User: An arginine on a strand of CbiX, a bacterial cobalamin biosynthesis protein, marks a site that also takes in a helix and nearby loops. The binder is a nanobody, numbered sequentially rather than by an antibody scheme.

Target: MSLPHIILAAHGSRRTESNQEVRRLAEQLGAGLDGAQVRAAFLEFEKPTIADALHACGREGAESVMVVPYFLTAGRHVTHDLPAVIAETMQKHPQVKVRLLPHLGAFTDLSQLLLGRLFTTLGTPQTRQFALR

Starting binder: QVQLQESGGGLVQAGGSLRLSCAVSGSGFRILKMDWYRQAPGKQRELVASLTYKGEEYYADSVKGRFTITRDNAKNTVYLQMNSLKPEDTAVYYCHAWIVSLGDDLWFEGYWGQGTQVTVSS

Here is the predicted structure of the unmutated complex.
Amino acid sequence: MSLPHIILAAHGSRRTESNQEVRRLAEQLGAGLDGAQVRAAFLEFEKPTIADALHACGREGAESVMVVPYFLTAGRHVTHDLPAVIAETMQKHPQVKVRLLPHLGAFTDLSQLLLGRLFTTLGTPQTRQFALR
Amino acid sequence: QVQLQESGGGLVQAGGSLRLSCAVSGSGFRILKMDWYRQAPGKQRELVASLTYKGEEYYADSVKGRFTITRDNAKNTVYLQMNSLKPEDTAVYYCHAWIVSLGDDLWFEGYWGQGTQVTVSS
């Protein structure tokens, strides 16, 4: 019944353009999910922080929150920092269920996305074979 | 799934002691924090004691020095030792666990027990 709350969680950057890319992606996800609340949030260098966004979800009466790590690989931020921030912050909102998704590199369809891009750039194997003859 | 079962409640005279237990059953999770809450008739549920996985303890002012929270990780059980009980401690006591479920996704959520009655007579 209630709309889902989604946090697109990124590292954050001193480069404003990098943070704006994350915000634009959050807007695109929200539009694609038909009114879902999607917030960009950052571990460092930019507001809101992950903790700020989690607290806001709790204050707004969210029943559940989904955290989407905007990280390609499972480094310390994915394996330690995000779980720790969620655990510390959401103790104050025990009525809220939080789901932390795997990082982007763990999605099985990432390779298909990259292959599609590569085929567009490189052409089909058939087309390249003519160049080798 | 995760289930919490309180035990150890009952009737006791003022000045007496009780030990509450909360056993957590299930698999595929880790416990981040265990809490004891209580609710007296006509009052809101209040936090009484907490114990985090790092060993950090919290006690409400009304019970400090009288109540002690401990755990046995081997049994997945938390205890509340209640000493020097007063009629004001009469309430239903609830166990609460803040848990992370393990798997591809991590799920953070709280679970409640069904409660155990503690009655302190004067």

What are your answers based on?

Model: Every structure and every effect on binding here is computed, not measured. Each trial alters the incumbent, the best design so far, and is compared with it.

User: In the binder, Leu32 in CDR1 rests on target Ala87. In CDR3, Leu106 lies against target Pro83 and Leu100, sharing a backbone hydrogen bond with the latter, and Gly110 grazes target Pro94. How do Leu32→Met, Leu106→Ile and Gly110→Asn together affect recognition?

Model: Predicted recognition suffers, and the starting design stays. The variant has no reliable pose. Isoleucine branches close to the backbone and might disturb the pairing with Leu100, but any of the replacements could be responsible.

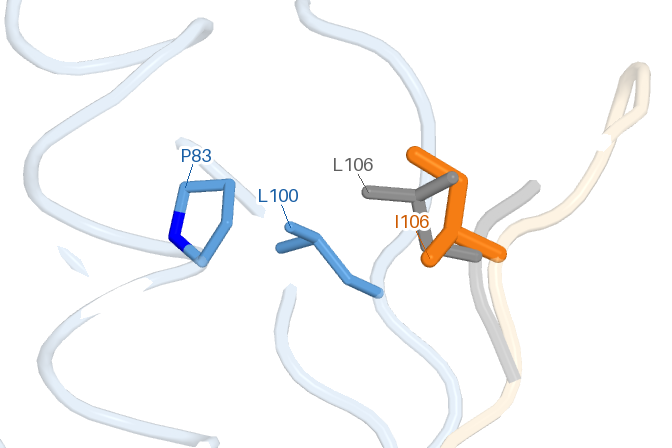
Leu106→Ile overlaid on the earlier pose beside target Pro83 and Leu100, with the old side chain gray, the new one orange and target residues blue. In every panel, a dashed line is a polar contact in that particular model; the description keeps to bonds found in a majority of the models.

User: Binder Asp105 forms a salt bridge with target Arg99. Binder Phe108 sits against target Pro83, Ile86, Ala87 and Val98, and hydrogen-bonds to Val98 backbone to backbone. Would Asp105→Trp with Phe108→Lys be expected to raise or lower predicted binding?

Model: It is predicted to lower it, and no trustworthy complex emerges. The pair removes a charge partner for the arginine and brings a charge to a nonpolar patch, either of which could be costly.

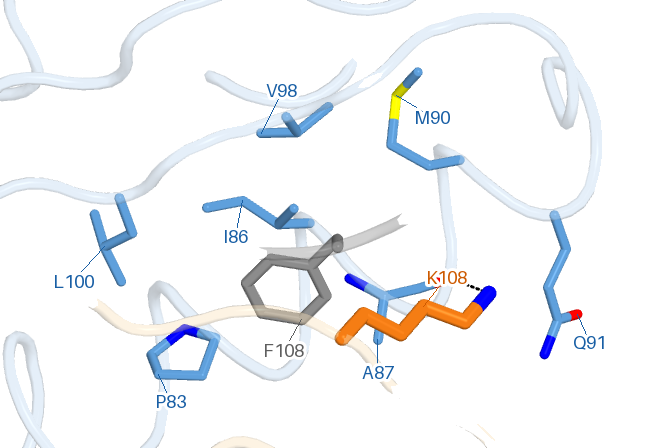
Phe108→Lys with target Pro83, Ile86, Ala87 and Val98.

User: Binder Thr52 in CDR2 only brushes target Gln91, as binder Asp104 does target Pro102. What happens with Thr52→Val and Asp104→Leu?

Model: Predicted binding deteriorates, and the placement becomes uncertain. Both replace polar side chains with greasy ones, but such faint original contacts do not explain the loss.

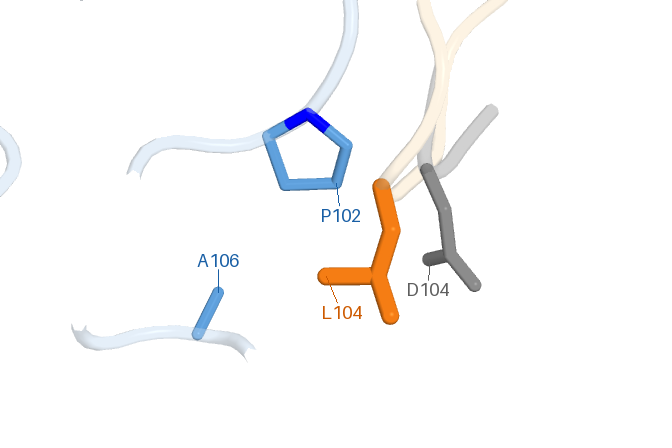
Asp104→Leu near target Pro102 and Ala106.

User: Binder Glu109 lies along target Lys97 and forms a salt bridge with it. Would you keep or drop Glu109→Gln, combined with Thr52→Asn at that light contact with Gln91?

Model: Keep it; predicted binding improves, making this the incumbent. Gln109 still lies along Lys97 without the salt bridge, Asn52 still only grazes Gln91, and binder Tyr53 gains a hydrogen bond to target Glu88. That bond may help, though I cannot credit either replacement alone.

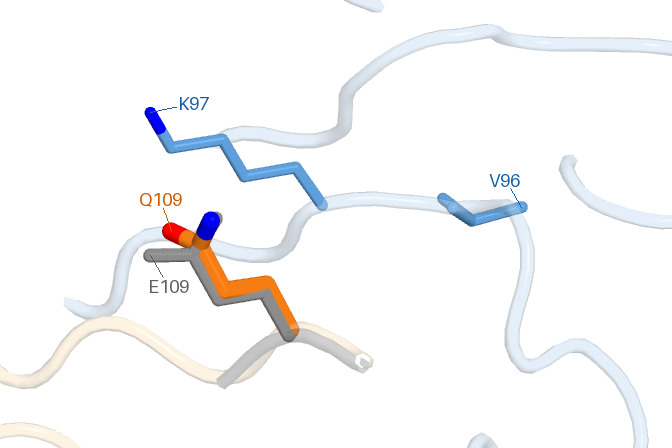
Glu109→Gln beside target Val96 and Lys97.

User: Does Asp105→Glu with Phe108→Leu weaken predicted binding? These are the binder's partners for Arg99 and for the nonpolar patch around Ile86.

Model: Yes, sharply in the prediction, with no dependable pose. Charge and hydrophobicity are preserved, so shape may matter: glutamate reaches further, and leucine lacks the broad, flat ring.

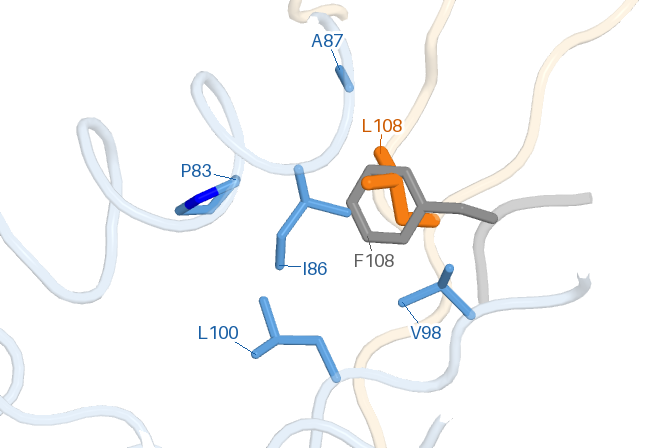
Phe108→Leu with target Pro83, Ile86, Ala87, Val98 and Leu100.

User: Binder Lys54 in CDR2 makes a salt bridge with target Glu88. How's binding affected by Lys54→His?

Model: Very negatively, by the prediction, and the nanobody is no longer placed with confidence. This lone replacement points clearly to Lys54. Histidine is shorter and mostly neutral, so it probably cannot sustain the salt bridge.

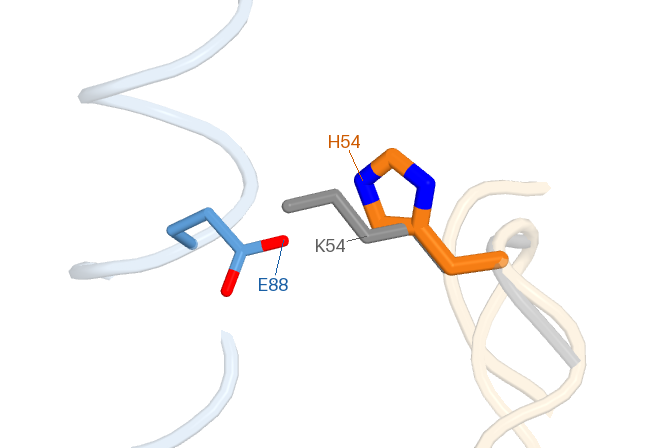
Lys54→His overlaid on the earlier pose near target Glu88.

User: Binder Ile99 in CDR3 has no persistent contact with the target. What does Ile99→Leu do for recognition?

Model: Predicted recognition improves, and this becomes the incumbent. Leu99 makes no steady contact either, so any effect is presumably indirect, perhaps through the loop's shape.

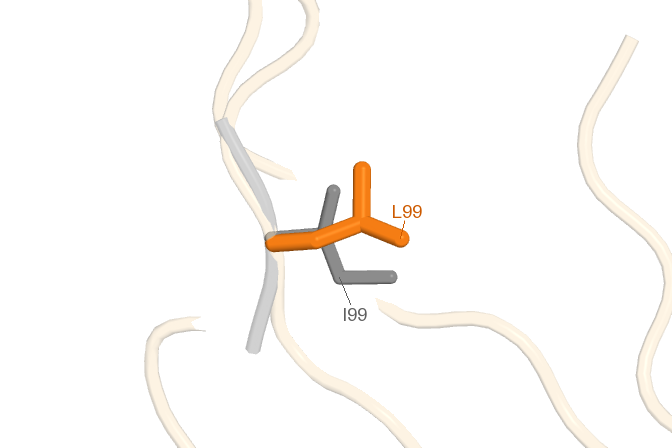
Ile99→Leu, with no target residue close enough to draw.

User: Binder Gly110 just reaches target Pro94. Relative to the incumbent, would Gly110→Pro raise or lower predicted binding?

Model: It is expected to lower it a great deal, with no convincing pose left. Proline restricts the backbone and removes its amide hydrogen. With the earlier asparagine variant also faring worse, this position may need glycine's flexibility or small size.

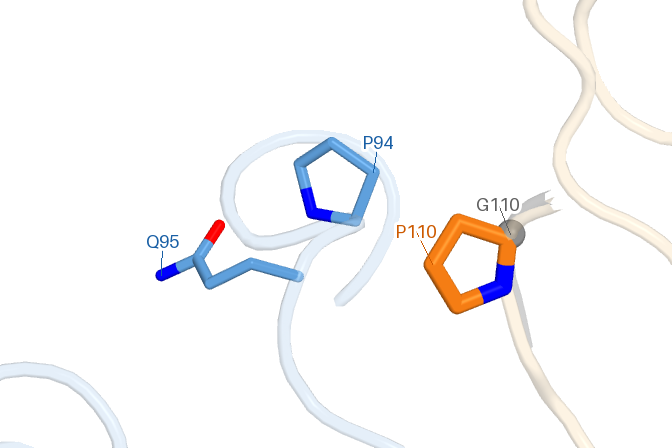
Gly110→Pro overlaid on the earlier pose near target Pro94 and Gln95.

User: What happens when the binder carries Asp104→Gly, at the faint contact with Pro102, and Leu106→Asn, where leucine meets target Pro83 and Leu100?

Model: Predicted binding deteriorates badly, and the arrangement is unresolved. Asparagine is a poor match for those nonpolar neighbours, and glycine may loosen the loop; their effects cannot be separated.

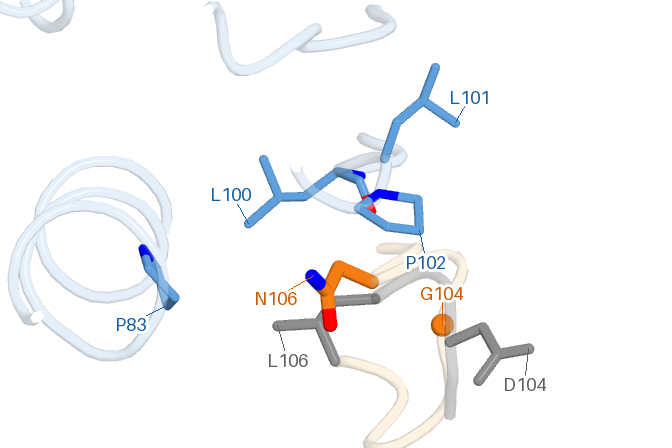
Leu106→Asn and Asp104→Gly overlaid on the earlier pose by target Pro83, Leu100, Leu101 and Pro102.

User: Would you keep or drop Asp105→Gly with Phe108→Ile, again at the Arg99 salt bridge and the nonpolar patch?

Model: Drop it; predicted binding suffers heavily, and no firm pose results. Glycine offers the arginine no charge, and isoleucine may cover the patch less well than a ring.

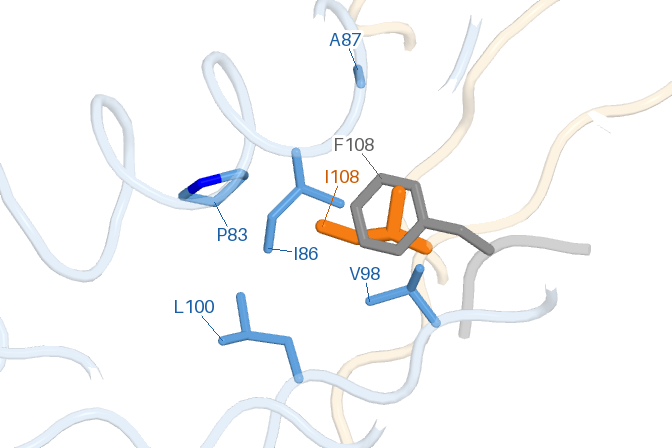
Phe108→Ile with target Pro83, Ile86, Ala87, Val98 and Leu100.

User: At those same binder positions, does Asp105→Asn with Phe108→Asn weaken modelled binding?

Model: Yes, the predicted loss is large, with the docking left in doubt. Asn105 keeps aspartate's shape without its charge, while Asn108 would put a small polar group on a greasy surface. Either could explain it.

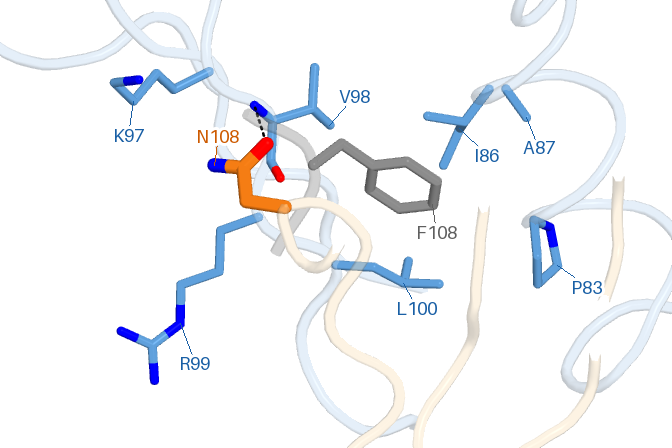
Phe108→Asn with target Pro83, Ile86, Ala87 and the stretch from Lys97 to Leu100.

User: Binder Trp107 lies across target Lys97 and Arg99, and Asp104 still skims Pro102. How's binding affected by Asp104→Pro with Trp107→Ile?

Model: Positively, in the prediction, so the pair joins the incumbent. Ile107 keeps both contacts, Pro104 remains marginal, and binder Asp105 now also touches target Leu101. Isoleucine suits an extended strand and proline may steady the turn, but neither is tried alone.

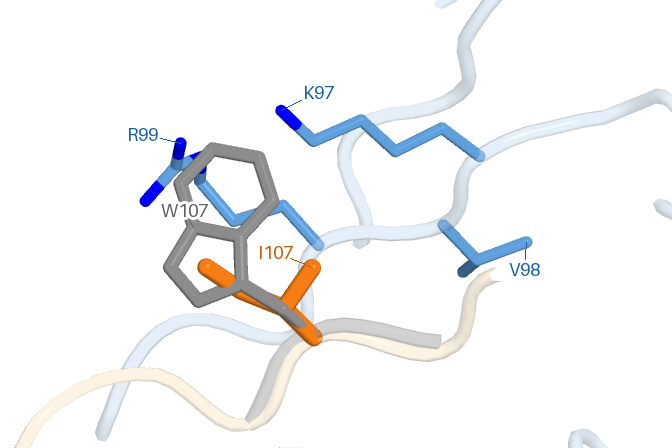
Trp107→Ile beside target Lys97, Val98 and Arg99.

User: Binder Lys33 in CDR1 leans on target Gln91, and Phe108 still occupies its patch. How do Lys33→Tyr and Phe108→Glu affect recognition?

Model: Predicted recognition suffers greatly, and no credible pose appears. Burying a carboxylate among nonpolar residues is a plausible cause, though the bulky tyrosine could contribute.

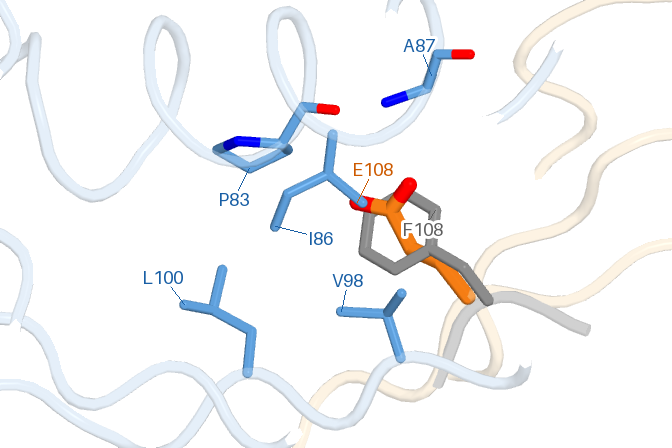
Phe108→Glu with target Pro83, Ile86, Ala87, Val98 and Leu100.

User: In the incumbent, Tyr53 rests on target Ala87, Pro104 grazes Pro102, and Phe108 lies between helix and strand. Would Tyr53→Asn, Pro104→Val and Phe108→His together raise or lower predicted binding?

Model: They are expected to lower it substantially; the modelled placement is unreliable. Histidine keeps a ring but is smaller and more polar. Losing tyrosine's surface or proline's rigidity might matter too.

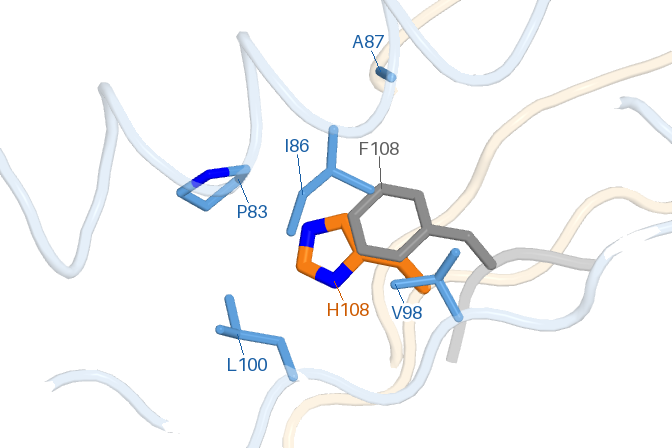
Phe108→His with target Pro83, Ile86, Ala87, Val98 and Leu100.

User: Binder Leu32 now hardly reaches Ala87, while binder Trp98 in CDR3 spreads over target Ala87, Met90, Gln91 and Pro94. What happens with Leu32→Ile and Trp98→Leu?

Model: Predicted binding improves, giving a new incumbent. Leu98 keeps Met90 and Gln91, while Ile32 settles against Ala87 and Gln91. Binder Lys33 gains a hydrogen bond to the Gln91 backbone, and the Tyr53 bond to Glu88 reappears. Removing the bulky indole may let neighbouring residues fit the helix better.

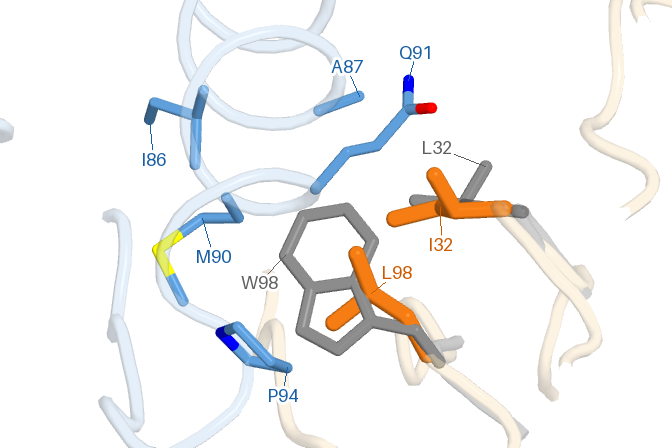
Trp98→Leu and Leu32→Ile with target Ala87, Met90, Gln91 and Pro94.

User: Binder Glu56 and Glu57 in CDR2 and Ser101 in CDR3 have no lasting target contacts. Would you keep or drop Glu56→Asp, Glu57→Ile and Ser101→Leu as a set?

Model: Keep it; predicted binding improves, and the set is carried forward. None of the new side chains touches the target steadily, so the contacts leave this gain unexplained.

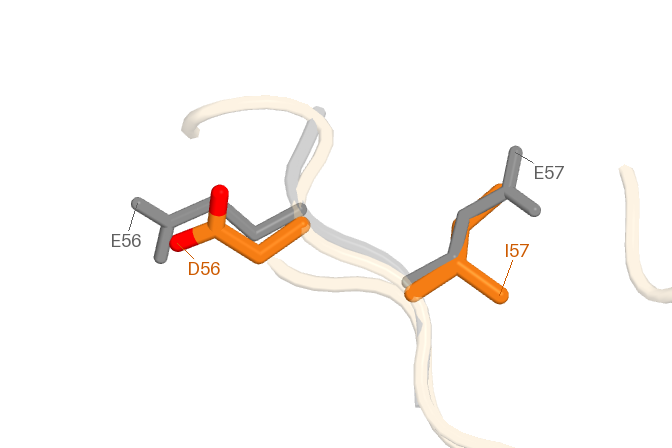
Glu56→Asp and Glu57→Ile, with no target residue close enough to draw.

User: Binder Ile32 sits against target Ala87 and Gln91. Does Ile32→Thr weaken predicted binding?

Model: Yes, predicted binding is weaker, so the incumbent stands. Thr32 only brushes Ala87, and binder Tyr53 loses both its packing and its hydrogen bond with Glu88. The larger, nonpolar isoleucine probably supports this whole corner of the interface.

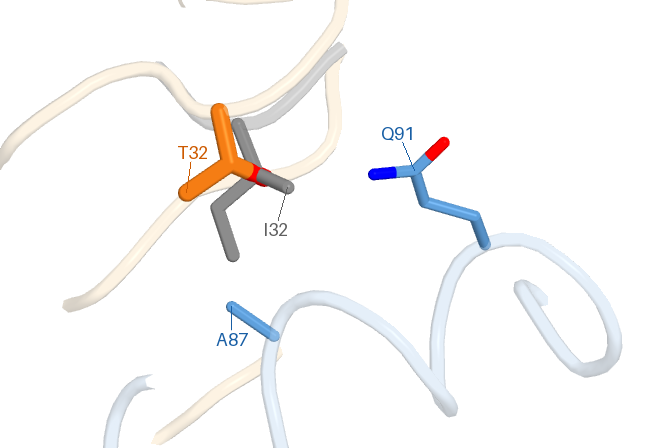
Ile32→Thr beside target Ala87 and Gln91.

User: Which design is best overall, and what does this target want?

Model: The best carries Leu32→Ile, Thr52→Asn, Glu56→Asp, Glu57→Ile, Trp98→Leu, Ile99→Leu, Ser101→Leu, Asp104→Pro, Trp107→Ile and Glu109→Gln. Its predicted binding is far better than the start's, and its modelled interface is confident.

Final binder: QVQLQESGGGLVQAGGSLRLSCAVSGSGFRIIKMDWYRQAPGKQRELVASLNYKGDIYYADSVKGRFTITRDNAKNTVYLQMNSLKPEDTAVYYCHALLVLLGPDLIFQGYWGQGTQVTVSS

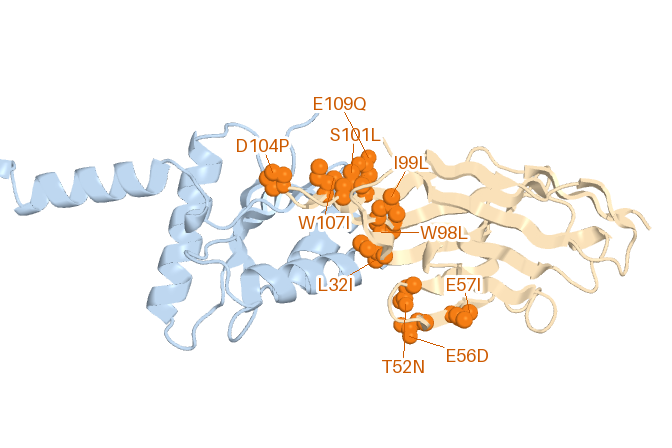
The whole final complex, with the target pale blue, the binder pale orange and side chains that differ from the start as orange spheres.

The predictions favor a CDR3 that pairs backbone to backbone with target Val98 and Leu100. Along it, they favor nonpolar Leu106 and aromatic Phe108 on the patch around target Pro83, with acidic Asp105 facing target Arg99. Every variant altering these fares worse, although always with accompanying replacements. Binder Ile107 and neutral Gln109 suffice beside target Lys97.

Against the helix, they favor medium-sized nonpolar side chains at binder positions 32 and 98, hydrogen bonds from binder Lys33 and Asn52 to Gln91, and binder Tyr53 and positively charged Lys54 at Glu88. They argue against polar or charged groups on the nonpolar patch and, most directly, against histidine at binder position 54, proline at 110 and threonine at 32.